# Fitting a nanobody to pimeloyl-ACP methyl ester carboxylesterase

A lone lysine stands out among the mostly nonpolar and aromatic residues of this site on pimeloyl-ACP methyl ester carboxylesterase from Pseudomonadota.

Target sequence, possibly a single domain: MKTHHSPMPSGSSGIVSTLPVARPVAGLAGFEHKFATVDGLRLHYVTGGNPQGDVVVLLAGFPESWFAWRKVMGLLAKTYRVVAPDLPGQGDSDRPMDGYDTQTLASHVHGLLQQLGITRYCLAAHDIGA

Starting nanobody: QVQLQESGGGLVQAGGSLRLSCAASGRTISDLVIGWFRQAPGKEREFVATIIPILGVTYYTDSVKGRFTISRDNAKNTVYLQMNSLKPDDTAVYYCAAVDVLDAEGLDPSDYDYWGQGTQVTVSS

Predicted starting complex, target first:
Amino acid sequence: MKTHHSPMPSGSSGIVSTLPVARPVAGLAGFEHKFATVDGLRLHYVTGGNPQGDVVVLLAGFPESWFAWRKVMGLLAKTYRVVAPDLPGQGDSDRPMDGYDTQTLASHVHGLLQQLGITRYCLAAHDIGA
Amino acid sequence: QVQLQESGGGLVQAGGSLRLSCAASGRTISDLVIGWFRQAPGKEREFVATIIPILGVTYYTDSVKGRFTISRDNAKNTVYLQMNSLKPDDTAVYYCAAVDVLDAEGLDPSDYDYWGQGTQVTVSS
Repeated sequence: MKTHHSPMPSGSSGIVSTLPVARPVAGLAGFEHKFATVDGLRLHYVTGGNPQGDVVVLLAGFPESWFAWRKVMGLLAKTYRVVAPDLPGQGDSDRPMDGYDTQTLASHVHGLLQQLGITRYCLAAHDIGA
Repeated sequence: QVQLQESGGGLVQAGGSLRLSCAASGRTISDLVIGWFRQAPGKEREFVATIIPILGVTYYTDSVKGRFTISRDNAKNTVYLQMNSLKPDDTAVYYCAAVDVLDAEGLDPSDYDYWGQGTQVTVSS
């Protein structure tokens, strides 16, 4: 008679996939704070607007966050489905030790959009600081 | 400091067309939300059209939809209002206004920080 234990994952170093529950954005009707795990990183993003609209993705430059867009998001929301992620190192997203080159940051944004099922979108970027 | 200068106003017959220009200086229009407002005699200044530069998003007041088109030329740092099928009710002083894109909250005159001097449009019946 054989008994087997389910193997426990070894080396659970904070990569557990429990994510904060979506919460309304205070003062911005129809928008929520959400989280996703992308390439082993926890990324925060704000989303809302017209669920039937074309998707617009708003990227802020460092040291800003999604918060830079908070005012204009209301104007866009009537027409667009809006997604405003915090890049790694911004706002409520993870802050890895490296991977801040443009190509790696772009791959994380792509991974997030893929996870959200977004295959067509318009990208708007405010200046990423020097 | 942003300066805005409107041009292209004038007298036109009903059914005609006119193109207004708003030349900006001091800042690139790629950083500004720019809109057109108008004020007829005895009336308050009202929203006509606006363009958000980052995505090219446009908004129009209902009475001008399908007749007016707002556009931009970044190389000339200029925003245009193409006005077709003009009606006597379109008679007004037309103003160009601007605000930093990150400060843009609404479409009311109070939402804009910079204003031009205005250009008269008169549509005769």

Numbering runs sequentially along each chain. On the target, Lys71, Trp69, Val72, Leu75 and Leu76 are helical, while Val56, Leu58 and Cys122 through His126 lie in strands. The nanobody meets them with its CDR2 and CDR3 loops. Every structure, gain, loss and tie here is computed, not measured.

## Mutant 1

Q: Do L55G and V57I do anything to predicted binding?

A: Yes, they strengthen it, and both are kept. In CDR2, Gly55 gives up leucine's packing against target Val56 and Cys122, while Ile57 meets target Leu76 and Tyr80 as valine did. Its extra carbon may fill that space better, but the two effects cannot be separated.

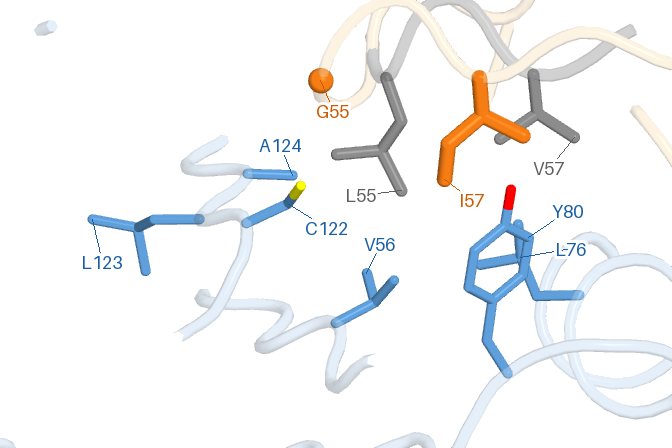
V57I and L55G near target Val56, Leu76, Tyr80 and Cys122, with old side chains gray, new ones orange and target residues blue. Each close-up shows one of several predicted models, with close polar atoms joined by dashes; some don't hold up in repeat predictions, and the text doesn't count them.

## Mutant 2

Q: Is modelled binding impaired by L102F and P109E?

A: Not at all; it's enhanced, and both carry forward. In CDR3, Phe102 inherits leucine's contacts with target Ala68, Trp69 and His126, and its ring may suit the aromatic neighbours. Binder position 109 makes no lasting contact before or after, though an indirect effect is possible.

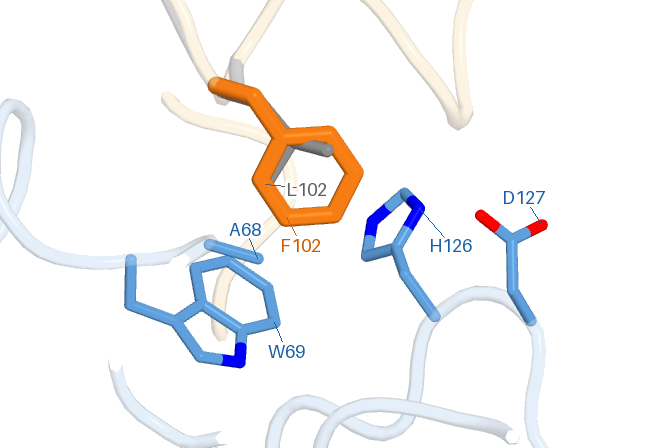
L102F beside target Ala68, Trp69 and His126.

## Mutant 3

Q: How does the I57V, V101P mutant stack up against the running best?

A: Far behind it in predicted binding. Binder Ile57 lay against target Leu76 and Tyr80, and CDR3's Val101 against target Trp69. The mutant has no reliable placement, so its contacts cannot explain the drop.

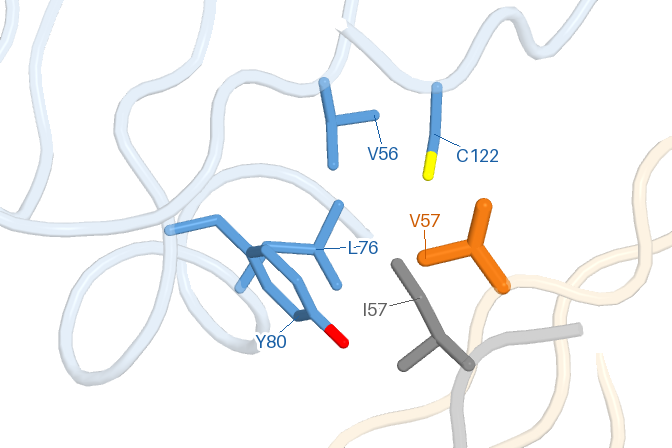
I57V near target Leu76 and Tyr80.

## Mutant 4

Q: Consider A104G with E105D. Does the pair raise, lower or preserve computed binding?

A: Lowers it sharply. CDR3's Ala104 had a backbone hydrogen bond to target Val72, which glycine only grazes. The shortened acid at 105 moves from target Lys71 to Leu75, and binder Asp103 loses its salt bridge to that lysine. Glycine's flexibility may unsettle the loop.

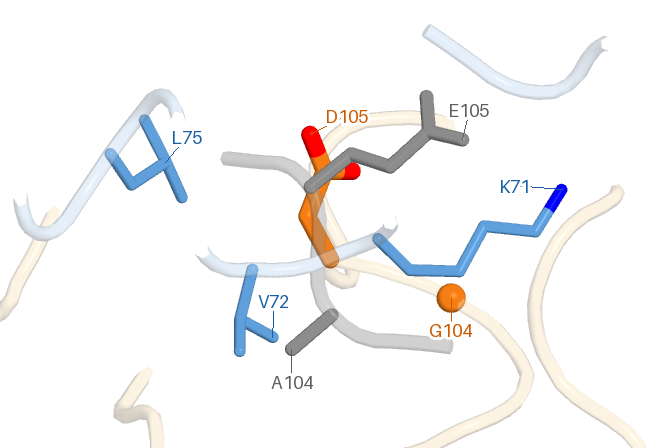
A104G and E105D by target Lys71, Val72 and Leu75.

## Mutant 5

Q: Relative to the running best, would I57V and F102L be expected to raise or lower binding?

A: Lower it, most likely by a lot. Binder Val57 holds target Tyr80 but loses Leu76, while binder Leu102 keeps the ring's partners. Both reversions shrink side chains, perhaps loosening the fit.

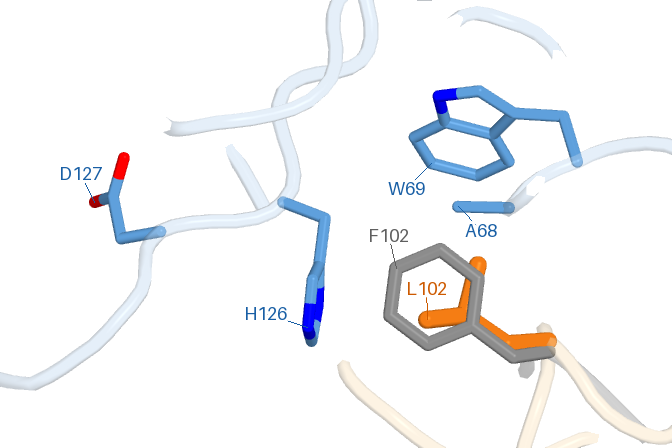
F102L beside target Ala68, Trp69 and His126.

## Mutant 6

Q: Do Y59D and E105D affect predicted binding at all?

A: Yes, they weaken it greatly. CDR2's Tyr59 rested on target Leu75, and binder Glu105 on target Lys71. No trustworthy structure emerges, but a carboxylate plausibly makes a poor partner for leucine.

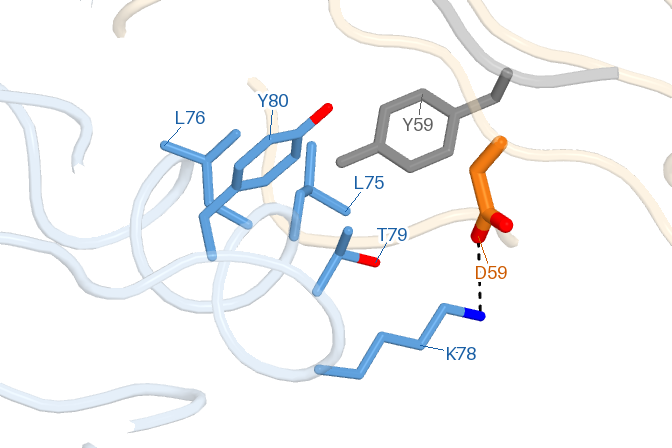
Y59D near target Leu75, Leu76 and Tyr80.

## Mutant 7

Q: Is computed binding impaired by D103N and A104F?

A: Yes, severely. Neutral Asn103 in CDR3 reduces the salt bridge with target Lys71 to a hydrogen bond. Binder Phe104 keeps its backbone bond and adds packing against target Val72 and Leu75, but binder Ile52 leaves that leucine. Lost charge or added bulk could be responsible.

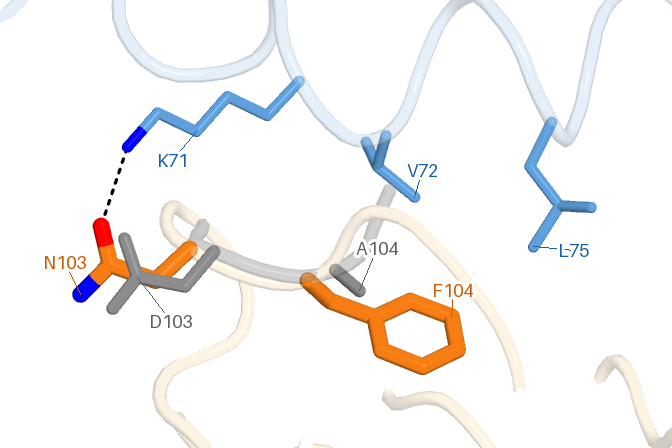
D103N and A104F by target Lys71, Val72 and Leu75.

## Mutant 8

Q: How does G55K stack up against the running best on modelled binding?

A: Roughly level, so glycine stays. Like glycine, binder Lys55 only brushes target Cys122. Binder Ile57 gains target Val56 while binder Ile54 sheds contacts. The charged side chain seems to find little use here.

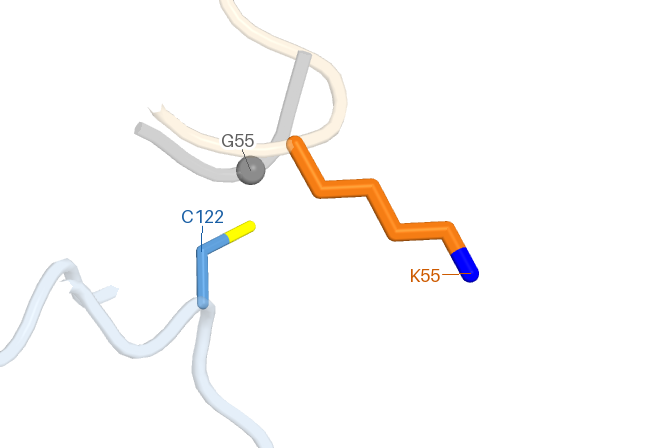
G55K near target Cys122.

## Mutant 9

Q: Consider G55L. Does it raise, lower or preserve predicted binding?

A: Raises it, so the original leucine returns to the running best. It covers target Val56, Leu58, Cys122 and Ala124, probably burying nonpolar strand surface that glycine and lysine leave open. Binder Glu105 also gains a salt bridge to target Lys71. In hindsight, V57I likely drove the first mutant's gain.

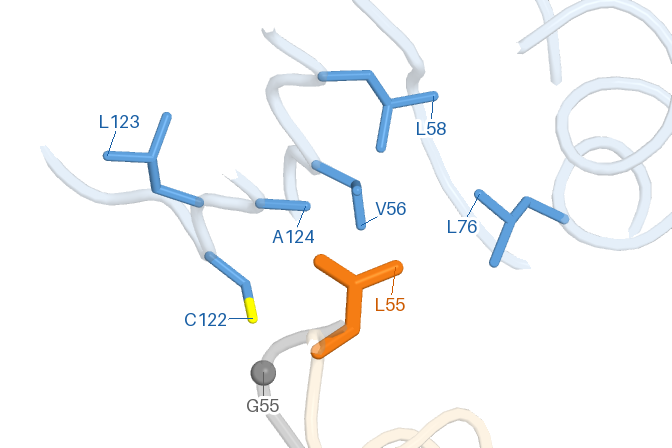
G55L among target Val56, Leu58, Cys122 and Ala124.

## Mutant 10

Q: Would I57L be expected to raise or lower binding relative to the running best?

A: Lower it, most likely steeply. Binder Leu57 retains target Tyr80 but loses Leu76, and binder Glu105's salt bridge opens. Leucine and isoleucine are the same size, so shape appears to matter: isoleucine branches next to the backbone like valine, yet reaches further.

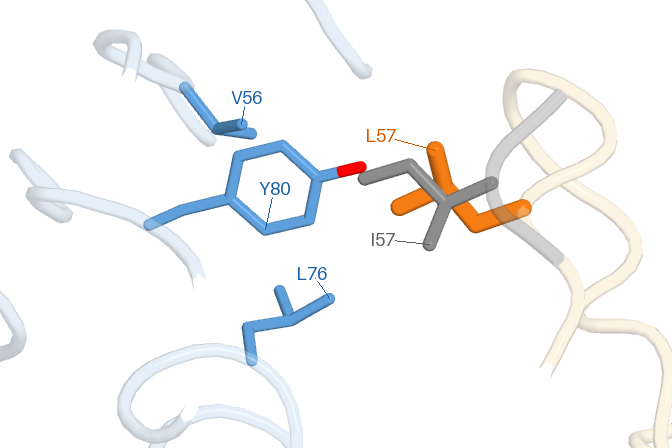
I57L near target Val56, Leu76 and Tyr80.

## Mutant 11

Q: Do F102W and L107M do anything to computed binding?

A: Yes, they weaken it drastically. In CDR3, Phe102 lay against target Ala68, Trp69 and His126, and binder Leu107 against target Leu75. Tryptophan may be too large or methionine too flexible, but the complex is too uncertain to tell.

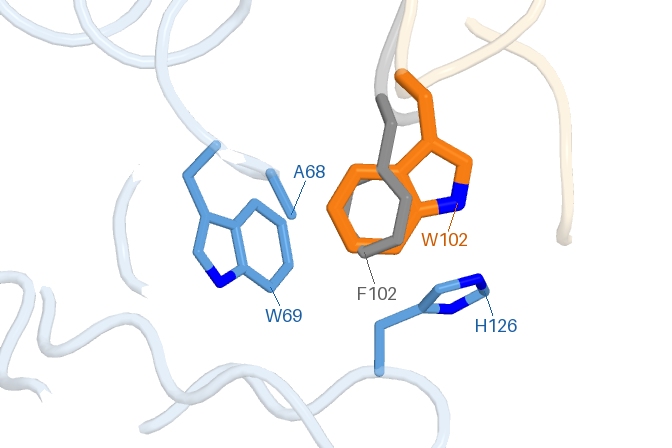
F102W beside target Ala68, Trp69 and His126.

## Mutant 12

Q: Is predicted binding impaired by D31G and E105D?

A: Yes, impaired. In CDR1, glycine drops Asp31's hydrogen bond to target His126. Binder Asp105 still touches target Lys71, but the salt bridges from both 103 and 105 disappear. The shorter acid may lack the necessary reach.

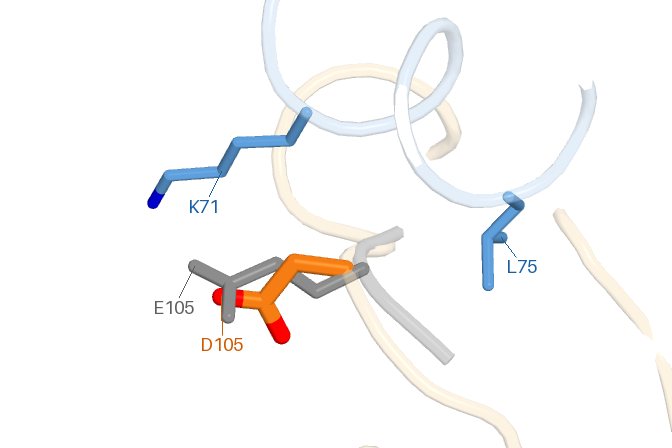
E105D by target Lys71 and Leu75.

## Mutant 13

Q: How does the Y59I, D103S mutant compare with the running best?

A: Far behind it in computed binding, with no dependable structure. The binder gives up both the ring that covered target Leu75 and a charge that paired with target Lys71; either loss could matter.

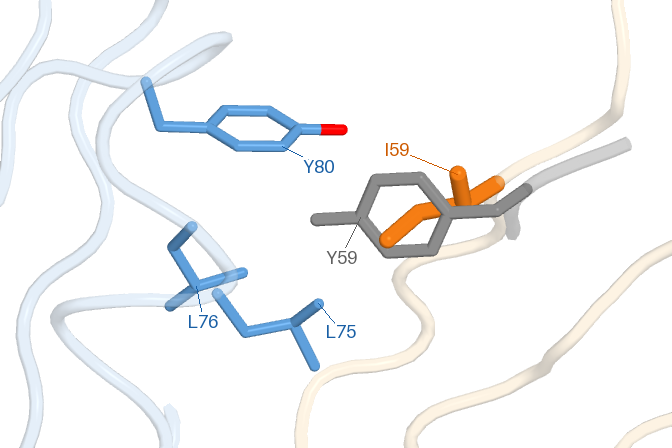
Y59I near target Leu75, Leu76 and Tyr80.

## Mutant 14

Q: Consider L55F with Y59V. Does the pair raise, lower or preserve modelled binding?

A: Lowers it greatly, leaving the binder's placement unresolved. Phenylalanine may crowd the target strands where leucine fitted, and valine may fall short of target Leu75, which tyrosine reached.

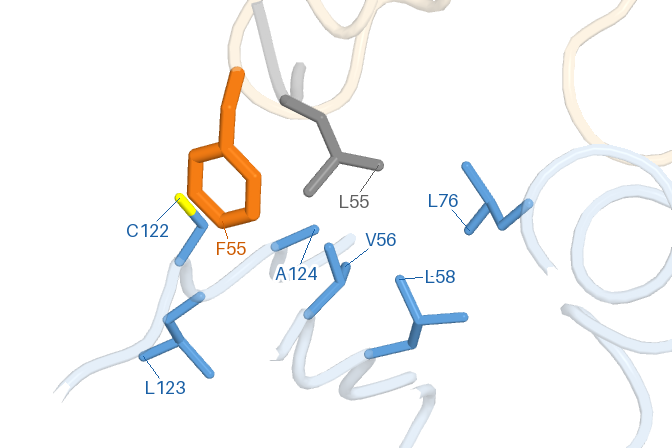
L55F among target Val56, Leu58, Cys122 and Ala124.

## Mutant 15

Q: Relative to the running best, would P53V and D111S be expected to raise or lower binding?

A: Raise it, most likely, and both are kept. Neither position 53 in CDR2 nor 111 in CDR3 steadily touches the target, before or after. Binder Ile52 gains target Leu76 and binder Val101 gains target Trp69, so the loops may settle differently.

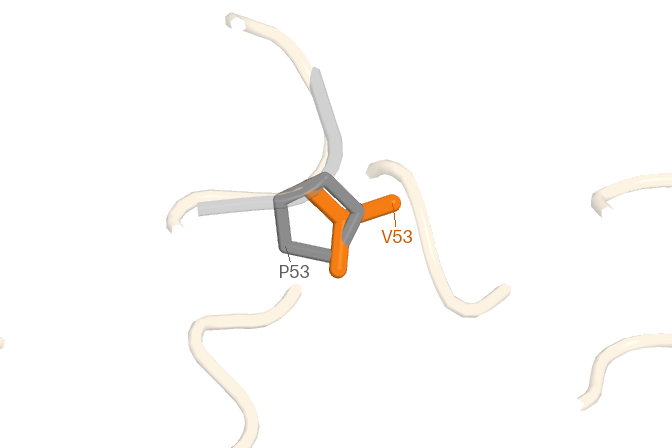
P53V, with no target residue close enough to draw.

## Mutant 16

Q: Do L55Q and D103G affect predicted binding at all?

A: Yes, they weaken it sharply. Binder Leu55 spanned target Val56, Leu76, Cys122, Leu123 and Ala124; polar glutamine keeps only the last. Glycine at 103 cannot form the salt bridge to target Lys71, so packing and charge pairing suffer together.

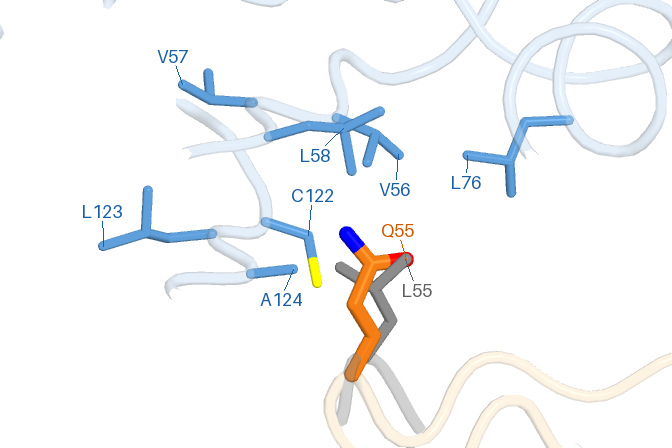
L55Q among target Val56, Leu76, Cys122 and Ala124.

## Mutant 17

Q: Is modelled binding impaired by I54F?

A: Yes, badly. CDR2's Ile54 touched target Ala124 and His126, whereas phenylalanine retains only the alanine. Binder Leu55 also loses target Cys122, and binder Val101 loses target Trp69, suggesting that the ring pushes its neighbours away.

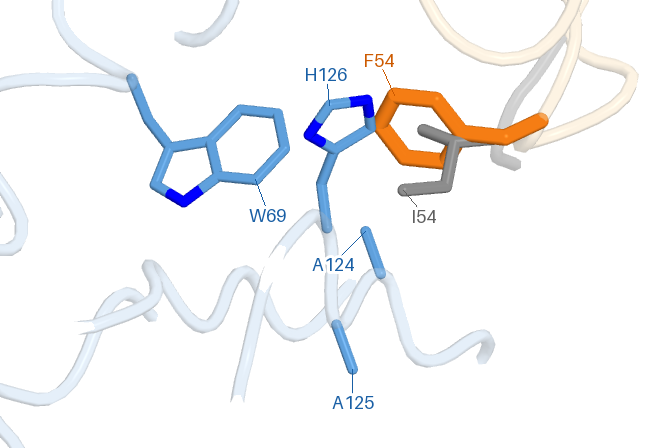
I54F near target Trp69, Ala124 and His126.

## Mutant 18

Q: How does the D31Q, A104D mutant stack up against the running best?

A: Far behind it in predicted binding, and the nanobody shifts. Binder Gln31 loses aspartate's hydrogen bond to target His126. Binder Asp104 loses the backbone bond to target Val72 and sits near target Glu64, where like charges probably repel.

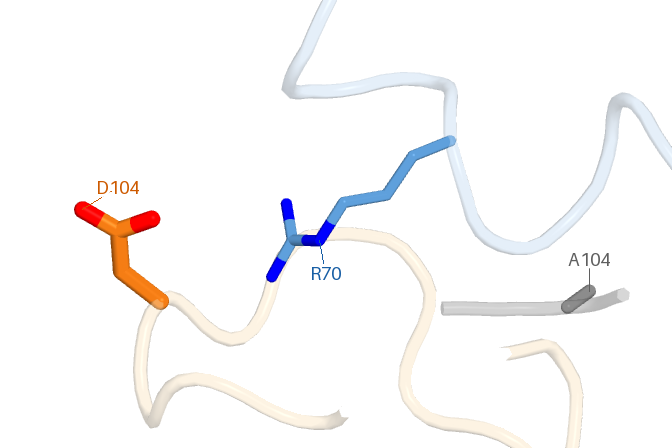
A104D near target Arg70, with the old binder overlaid on the new pose.

## The best design and what this target wants

Mutant 15 is the best overall and is predicted to bind far better than the start. It carries P53V, V57I, L102F, P109E and D111S, and its interface is modelled with confidence.

Final sequence: QVQLQESGGGLVQAGGSLRLSCAASGRTISDLVIGWFRQAPGKEREFVATIIVILGITYYTDSVKGRFTISRDNAKNTVYLQMNSLKPDDTAVYYCAAVDVFDAEGLDESSYDYWGQGTQVTVSS

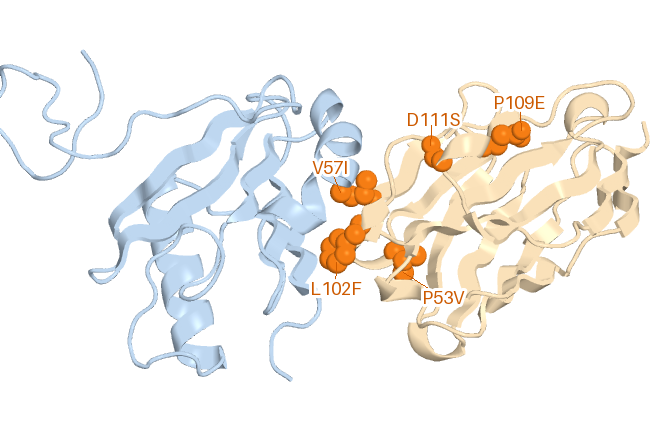
The final complex, target pale blue and binder pale orange, with side chains that differ from the start as orange spheres.

The predictions favor closely fitted aliphatic side chains in CDR2: Ile54 against target Ala124 and His126, Leu55 across the target's strands, and Ile57 against target Leu76 and Tyr80. Binder Tyr59 and Leu107 cover target Leu75.

In CDR3, they favor Phe102 beside target Trp69, the acids Asp103 and Glu105 around target Lys71, and a small Ala104 whose backbone bonds to target Val72. CDR1's Asp31 adds a hydrogen bond to target His126. Outside binder positions 54, 55 and 57, these preferences rest on paired changes and are less certain.

The predictions argue against extra bulk at binder position 54, different branching at 57, polar side chains at 55, removing or shortening the acids near target Lys71, and placing negative charge beside target Glu64.